# Mutations at the interface between a nanobody and an MliC family protein

The target was an MliC family protein from an unclassified Sphingomonas.

Target sequence: MIELALFLAAFAPSSFDCAKASSNAQRLVCGDAGLAAMDVEVDRLFKLALRDRALRPATSAQLRAVQRGWIKGRDDCWKADDLRRCVLANYAQRIHQLRQGYANARSQDGKGRSLGPFAYRCAGLGALVGATFINTGPGAVWIEWADKGMALPQARSASGARYAGTQTDSGYVFWIKGRSATLQRPGQRGLTCTQDETG

Starting nanobody, numbered sequentially along the chain: QVQLVESGGGLVQAGGSLRLSCTASGRTSSISRNAWFRQAPGKEREFLATVFWYNGKTYYMDSVKGRFTISRDKGKNTVYLQMDSLKPEDTAVYYCTAQVIGVRGEDYWGQGTQVTVSS

Predicted structure:
Amino acid sequence: MIELALFLAAFAPSSFDCAKASSNAQRLVCGDAGLAAMDVEVDRLFKLALRDRALRPATSAQLRAVQRGWIKGRDDCWKADDLRRCVLANYAQRIHQLRQGYANARSQDGKGRSLGPFAYRCAGLGALVGATFINTGPGAVWIEWADKGMALPQARSASGARYAGTQTDSGYVFWIKGRSATLQRPGQRGLTCTQDETG
Amino acid sequence: QVQLVESGGGLVQAGGSLRLSCTASGRTSSISRNAWFRQAPGKEREFLATVFWYNGKTYYMDSVKGRFTISRDKGKNTVYLQMDSLKPEDTAVYYCTAQVIGVRGEDYWGQGTQVTVSS
């Protein structure tokens, strides 16, 4: 039996009107439930950050300016070799930035799909690793330390939560088991990490 | 714990240029972003520009885009604000800030450096 795909098939829920999607990135988000869920999460975090009654006008201006620039950056993903990977990385990065930068964005996590950032101390690494977890099925993590930052999609694992890079991020693995983690970098021995109490 | 010290302020004529520096010390390897703000006498503090460390991406307020450039030197733990085509309304105390991975709460702030643009 051939299933007729109706031209009016429902779009995945997103923060913008999918009937008016005008970029390759927007159309991808509208057709991908996981990316659409990340889009909703960015919008939720952004609105929470803006609604902080203690937010000073200059900080609100910064938040809005970065958001506008981020939207342009996401919509430039058509220039990348892998559109989906670029869009996913842009969403994971923004979720992390909003959570890192704005305390009120973290105030209602029971209603959201992201947690963190958490700080990890990895043996032999000269910097803390910031990790923000995104559970939009399938999940992702944004990890960042020093001058490095990347989104790692969730991969299969027998235990814990395993996140592994693809393409240019191949060889990076962040594997969580309880409060411990392993950070693997390409061609290097894996580092043992523990969650720092500050985050 | 990160300490920030701004320098490079001073008196300059309208149309001139200045380059501000912000040197970080302490746990600088955990810095995730820097920003520049300013505050003129009797006015609210104003956001100018920000840079993210992991990829060097920058964002500006429209009021300074094209005239001001934020940049960084990872080897010197220093962030710069290049200010060109200065106007008397750019007269203010300029502050740099840093956000640090794993730190809850507000960004770290420098003490500020005075910029005075004469007509």

All structures and binding effects described here were computed, and none was measured.

## The CDR1 and CDR2 loops

The first round mutated the nanobody's Tyr54 to Trp in CDR2. The tyrosine had hydrogen-bonded to the target's Gln93 and lain against Trp142, Glu144, Lys148 and Gly149. The variant came out behind in the prediction. Tryptophan kept most of the packing but lost the hydrogen bond and the Glu144 contact, suggesting that a polar hydroxyl suited this site better than extra bulk.

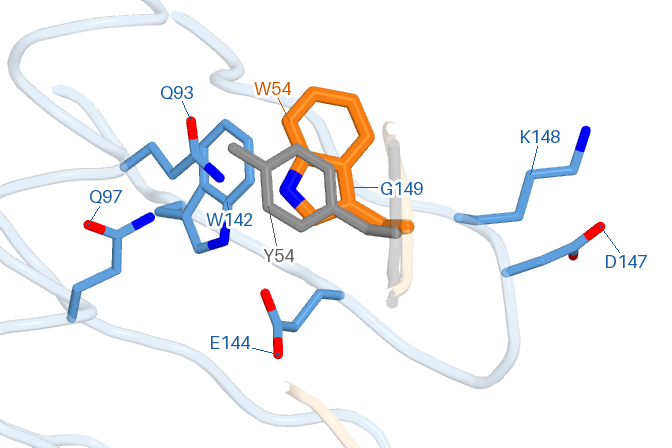
Tyr54 to Trp near the target's Gln93, Trp142 and Glu144, with the old side chain gray, the new one orange and target residues blue. Dashes in these pictures mark polar contacts in a single prediction; the discussion ignores those that don't recur across predictions.

Round two combined Ser30 to Thr with Ser32 to Arg in CDR1. Ser30 had grazed the target's Leu128, and Ser32 its Gln100 and Glu144. The pair was predicted to weaken binding greatly, and no reliable binding mode emerged. Arginine may have been too large for the site, although either mutation could have been responsible.

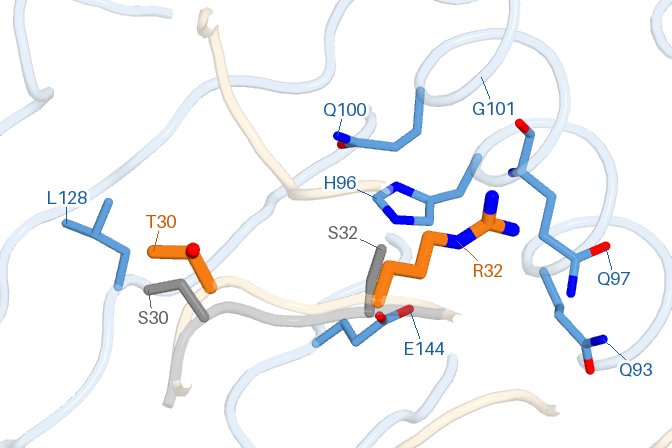
Ser30 to Thr and Ser32 to Arg, overlaid on the parent's pose near the target's Gln100, Leu128 and Glu144.

Next came Ser29 to Leu, replacing a CDR1 residue that hydrogen-bonded to the backbone of the target's Gly126 and rested on Ala127. This variant outperformed the start in silico and became the parent sequence. Leucine itself made no lasting contact, and Tyr54 lost touch with the target's Glu144. In CDR3, however, Ile101 now met the target's Trp145, and Arg104 its Arg106 and Pro117. The benefit may therefore have come indirectly, from a resettling of the loops.

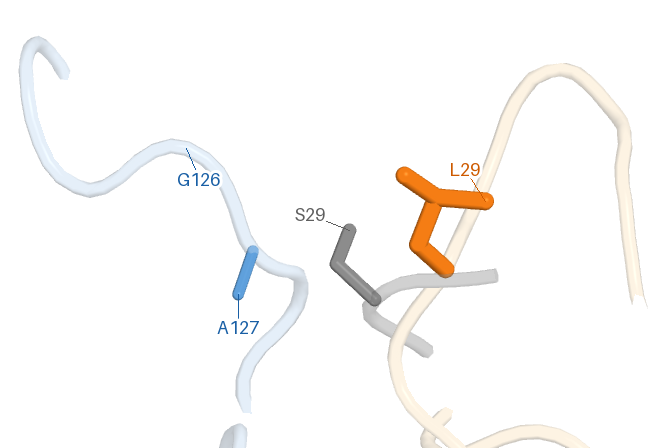
Ser29 to Leu beside the target's Gly126 and Ala127.

Round four changed Arg27 to Lys, at a CDR1 position with no persistent target contact in the parent sequence. Predicted binding was essentially unchanged, and the mutation was not kept. Lysine was equally unengaged, consistent with a conservative exchange at the edge of the interface.

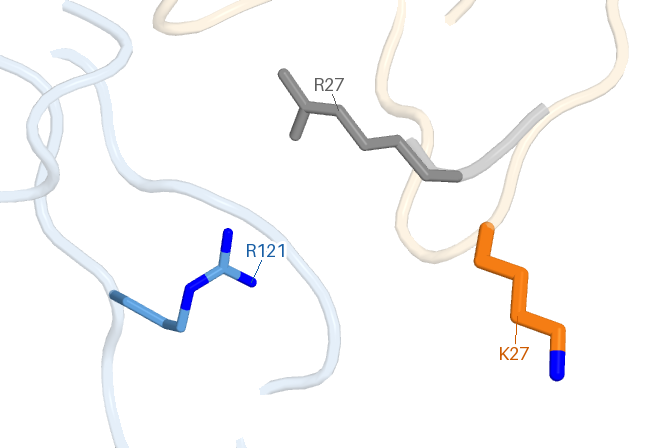
Arg27 to Lys, shown with the target's Arg121.

## CDR3 and the neighbouring loops

Round five paired Ser32 to Lys with Gly105 to Ser. Ser32 had lightly touched the target's Gln100 and Glu144, while Gly105 in CDR3 had formed a backbone-to-backbone hydrogen bond with Gln100. The variant fell far behind in the prediction and could not be placed reliably. A long, positive side chain at position 32 had again accompanied a lost pose, hinting at limited room, though the second mutation left the cause open.

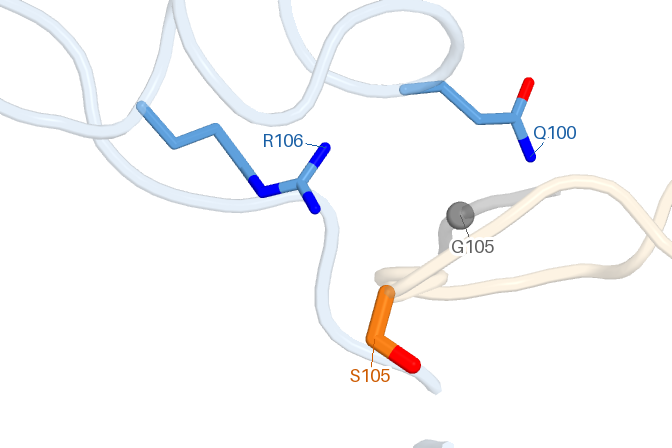
Gly105 to Ser near the target's Gln100 and Arg106.

Gly102 to Val and Gly105 to Tyr were then tested together in CDR3. Gly102 had only brushed the target's Gln100 and Ala119, whereas Gly105 held the backbone bond to Gln100. Expected affinity stayed about level, so the parent sequence remained. Valine bonded to Gln100 through its backbone and packed against the target's Pro117, Phe118, Ala119 and Gly199, while tyrosine lay on Ala103 and Arg106. These gains were possibly offset by losing the bond from position 105 and Arg104's interactions with the target's Arg106 and the Pro117 backbone.

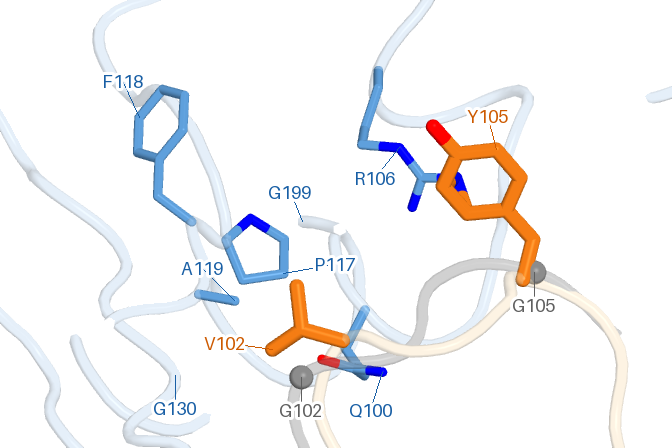
Gly102 to Val and Gly105 to Tyr among the target's Gln100, Arg106, Pro117 and Phe118.

Round seven introduced Ser30 to Trp and, in CDR2, Thr50 to Ile. The serine had skimmed the target's Ala127 and Ala146, and the threonine had hydrogen-bonded to its Gln62. Together the mutations were expected to reduce affinity. Tryptophan reached the target's Arg121 and Leu128, and Ile101 also met Leu128, but Arg104 no longer packed against Pro117. Ile50, lacking a hydroxyl, could not keep the Gln62 bond, a plausible part of the cost.

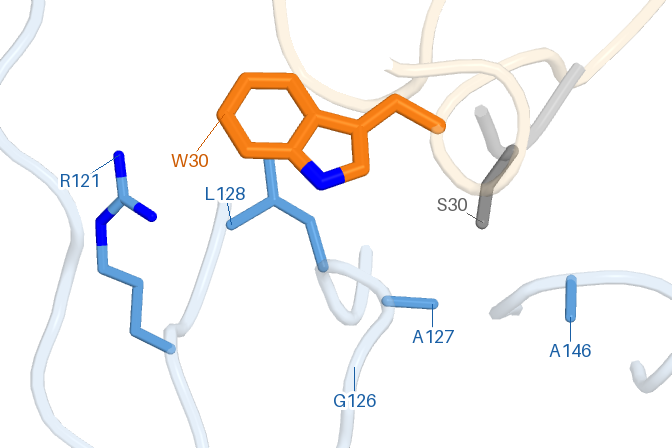
Ser30 to Trp near the target's Arg121, Ala127 and Leu128.

In round eight, Arg33 to Gly accompanied Gly105 to Pro. The CDR1 arginine had made glancing contact with the target's Gln62 and Tyr102, and Gly105 had bonded to Gln100. The variant drew level in silico and was set aside. Gly33 made no stable contact, while proline traded the backbone bond for packing on the target's Gln100, Gly101, Ala103 and Arg106. Leu29 and Tyr54 gained contacts as Ile101 and Arg104 lost some, so the changes may have cancelled out.

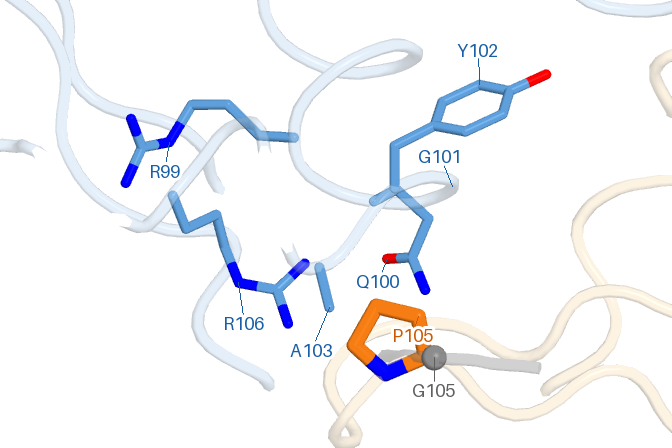
Gly105 to Pro beside the target's Gln100, Gly101, Ala103 and Arg106.

## The surface around the target's Gln97 and Gln100

Round nine tested Phe52 to Asp with Arg104 to Glu. The CDR2 phenylalanine had covered the target's Val66 and Gln97. The arginine had packed against its Pro117 and similarly charged Arg106, and hydrogen-bonded to the Pro117 backbone. The variant underperformed severely in silico, with no dependable pose. Although glutamate might have complemented Arg106, its side chain could not donate that hydrogen bond, and aspartate put a charge where a nonpolar ring had been. Either could have outweighed any attraction.

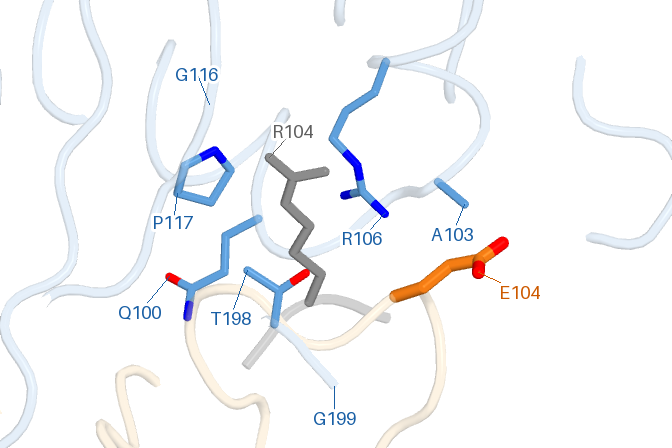
Arg104 to Glu, overlaid on the parent's pose near the target's Arg106 and Pro117.

Phe52 to Tyr was next combined with Gln99 to Leu in CDR3. Phe52 had rested on the target's Val66 and Gln97, and Gln99 on its Gln100. The pair was predicted to strengthen binding and entered the parent sequence. Tyrosine kept only the Gln97 contact, leucine still packed against Gln100, and the nanobody's Ser32 gained a hydrogen bond to the target's Glu144. That bond may have helped, but neither mutation could be credited alone.

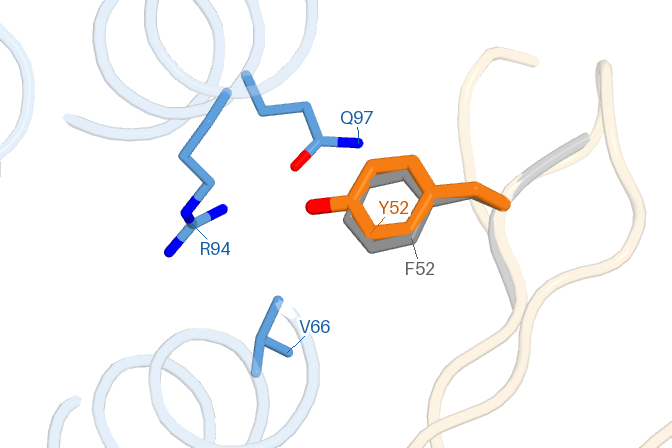
Phe52 to Tyr near the target's Val66, Arg94 and Gln97.

Round eleven made Arg33 to Ser and Leu99 to Glu. Arg33 had sat loosely by the target's Gln62, Gly101 and Tyr102, and Leu99 against its Gln100. This combination came out behind in the prediction. Serine made no lasting contact, and glutamate only grazed Gln100 and Gly101. Ser32 also lost its bond to the target's Glu144, and Ile101 its contact with Trp145. Since removing Arg33 had been tolerated in round eight, the charge at position 99 was the likelier cause.

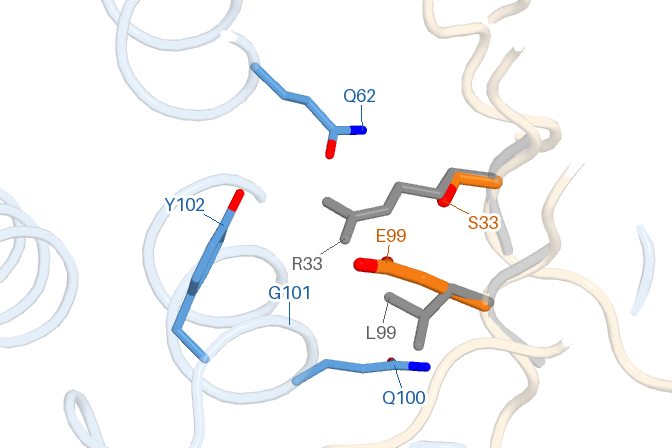
Leu99 to Glu and Arg33 to Ser near the target's Gln62, Gln100, Gly101 and Tyr102.

The single mutation Tyr52 to Met then replaced the ring lying on the target's Gln97. It was expected to reduce affinity sharply. Methionine still packed against Gln97, so the contacts did not explain the loss.

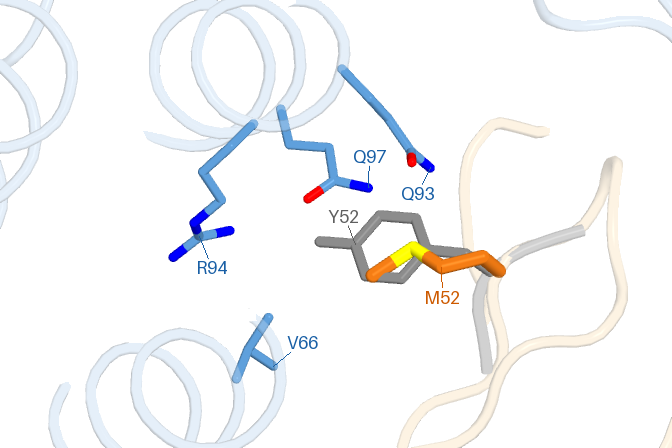
Tyr52 to Met beside the target's Val66, Gln93 and Gln97.

Round thirteen changed the same residue on the target's Gln97, this time Tyr52 to Leu. The prediction showed little difference, and tyrosine was retained. Leucine touched the target's Gln93 and Gln97 only faintly. Ser32 gained a hydrogen bond to Gln97, while Tyr54 lost its bond to Gln93. A ring was apparently dispensable, and the contrast with methionine might reflect a preference for a less flexible side chain.

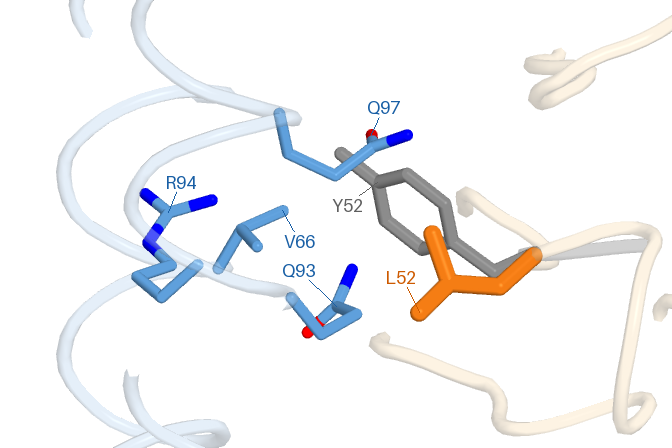
Tyr52 to Leu beside the target's Val66, Gln93 and Gln97.

## Contacts made by CDR1 and CDR3

Round fourteen joined Ser30 to Thr with Gly105 to Leu. Ser30 had packed against the target's Ala146, and Gly105 had bonded to the Gln100 backbone. Binding was predicted to weaken drastically, and no trustworthy pose was found. Thr30 had also appeared in round two, but never alone. Bulk at position 105 was an incomplete explanation, because tyrosine and proline had been accommodated there.

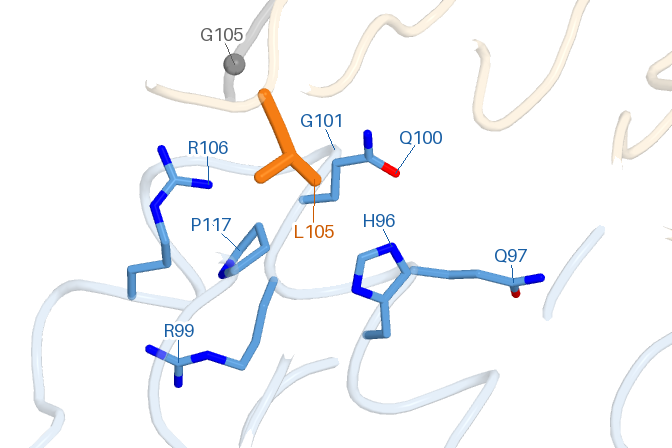
Gly105 to Leu, overlaid on the parent's pose near the target's Gln100, Arg106 and Pro117.

Ser30 to Glu and Leu99 to Ile followed, at residues resting on the target's Ala146 and Gln100, respectively. The variant came out far behind in the prediction. Glutamate lay against the target's Leu128, isoleucine stayed on Gln100, and Arg104 lost its packing on the target's Pro117. A charge beside a nonpolar residue may have been costly, but these modest shifts hardly accounted for so large a decline.

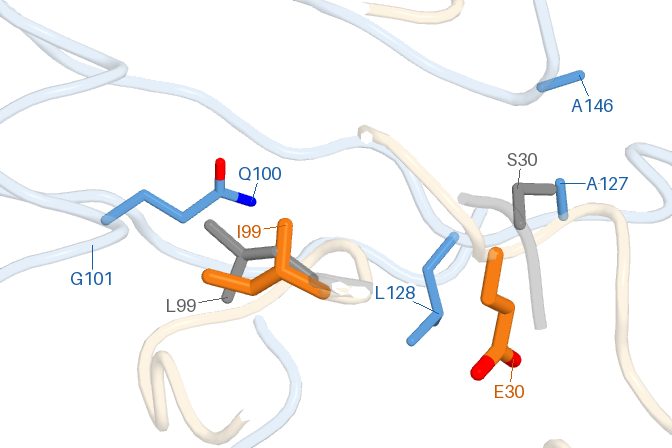
Ser30 to Glu and Leu99 to Ile near the target's Gln100, Leu128 and Ala146.

Round sixteen mutated Arg104 to Tyr and Gly105 to Leu. The original residues had engaged the target's Arg106 and Pro117, and its Gln100 backbone, respectively. The pair heavily underperformed the parent sequence in silico, and the nanobody adopted a different pose. Tyrosine now met the target's Gly178, Arg179 and Gln195, while leucine contacted Phe133, Ala161 and Ile176 and made a backbone bond with Gly178. The move suggested that this stretch of CDR3 had helped to fix the original orientation.

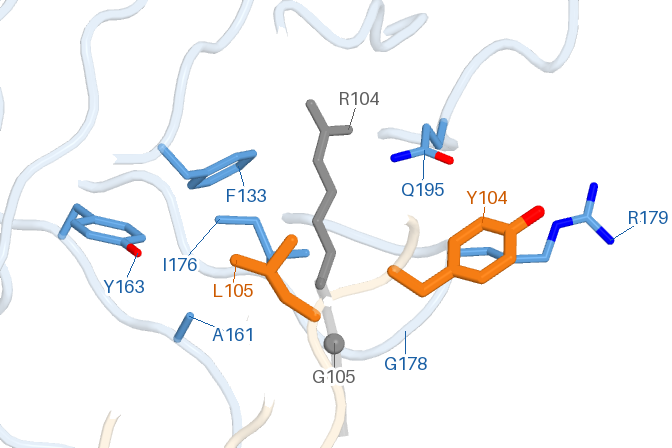
Arg104 to Tyr and Gly105 to Leu near the target's Phe133, Ile176, Gly178 and Arg179, with the parent overlaid on the new pose.

## CDR2 beside the target's Gln93

Round seventeen combined Tyr54 to Ser with Asn55 to Asp. Tyr54 had hydrogen-bonded to the target's Gln93 and packed against Trp142, Lys148 and Gly149, while Asn55 had only brushed Gln93. The mutations were expected to enhance affinity and were kept. Both new residues hydrogen-bonded to Gln93, and serine touched the target's Glu144. The nanobody's Lys57 gained a bond to the target's Asn90, and Ile101 reached Leu128, although Val100 lost its backbone bond to the target's Gln100. Together with round one, this suggested that polar bonding mattered more here than aromatic packing, though the two mutations were not separated.

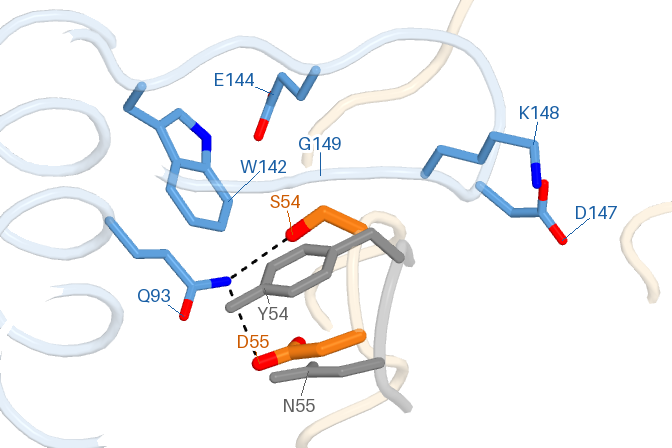
Tyr54 to Ser and Asn55 to Asp near the target's Gln93, Trp142 and Glu144.

## What the target asks of a binder

The best design carried Ser29 to Leu, Phe52 to Tyr, Tyr54 to Ser, Asn55 to Asp and Gln99 to Leu. It came out far ahead of the start in the prediction, with a confidently modelled interface.

Final sequence: QVQLVESGGGLVQAGGSLRLSCTASGRTLSISRNAWFRQAPGKEREFLATVYWSDGKTYYMDSVKGRFTISRDKGKNTVYLQMDSLKPEDTAVYYCTALVIGVRGEDYWGQGTQVTVSS

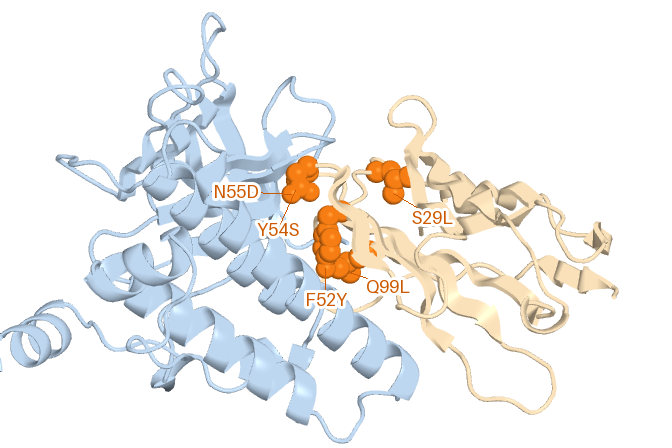
The final complex, with the target pale blue, the nanobody pale orange and side chains that differ from the start as orange spheres.

The predictions favored hydrogen-bonding side chains along the target's polar helical surface: Ser54 and Asp55 at its Gln93, Lys57 at Asn90, and a small Ser32 between Gln100 and Glu144. They favored tyrosine, or about equally leucine, at position 52 near the target's Gln97. In CDR3, Leu99 lay on the target's Gln100, Ile101 on Leu128 and Glu144, Arg104 against Pro117 and Gly105 at the Gln100 backbone. Leu29 appeared to help indirectly.

Several supporting contacts were never varied. The nanobody's Phe37, Arg45, Phe47, Tyr59 and Met61 covered the target's helix from Ala58 to Gly69, and its Lys74 formed a salt bridge with the target's Asp147.

The predictions disfavored Trp54 and Met52 as single mutations. On the less certain evidence of pairs, they also argued against long, positive side chains at position 32, acidic residues at 52 or 99, isoleucine at 50 or 99, serine or leucine at 105, and replacing Ser30 or Arg104.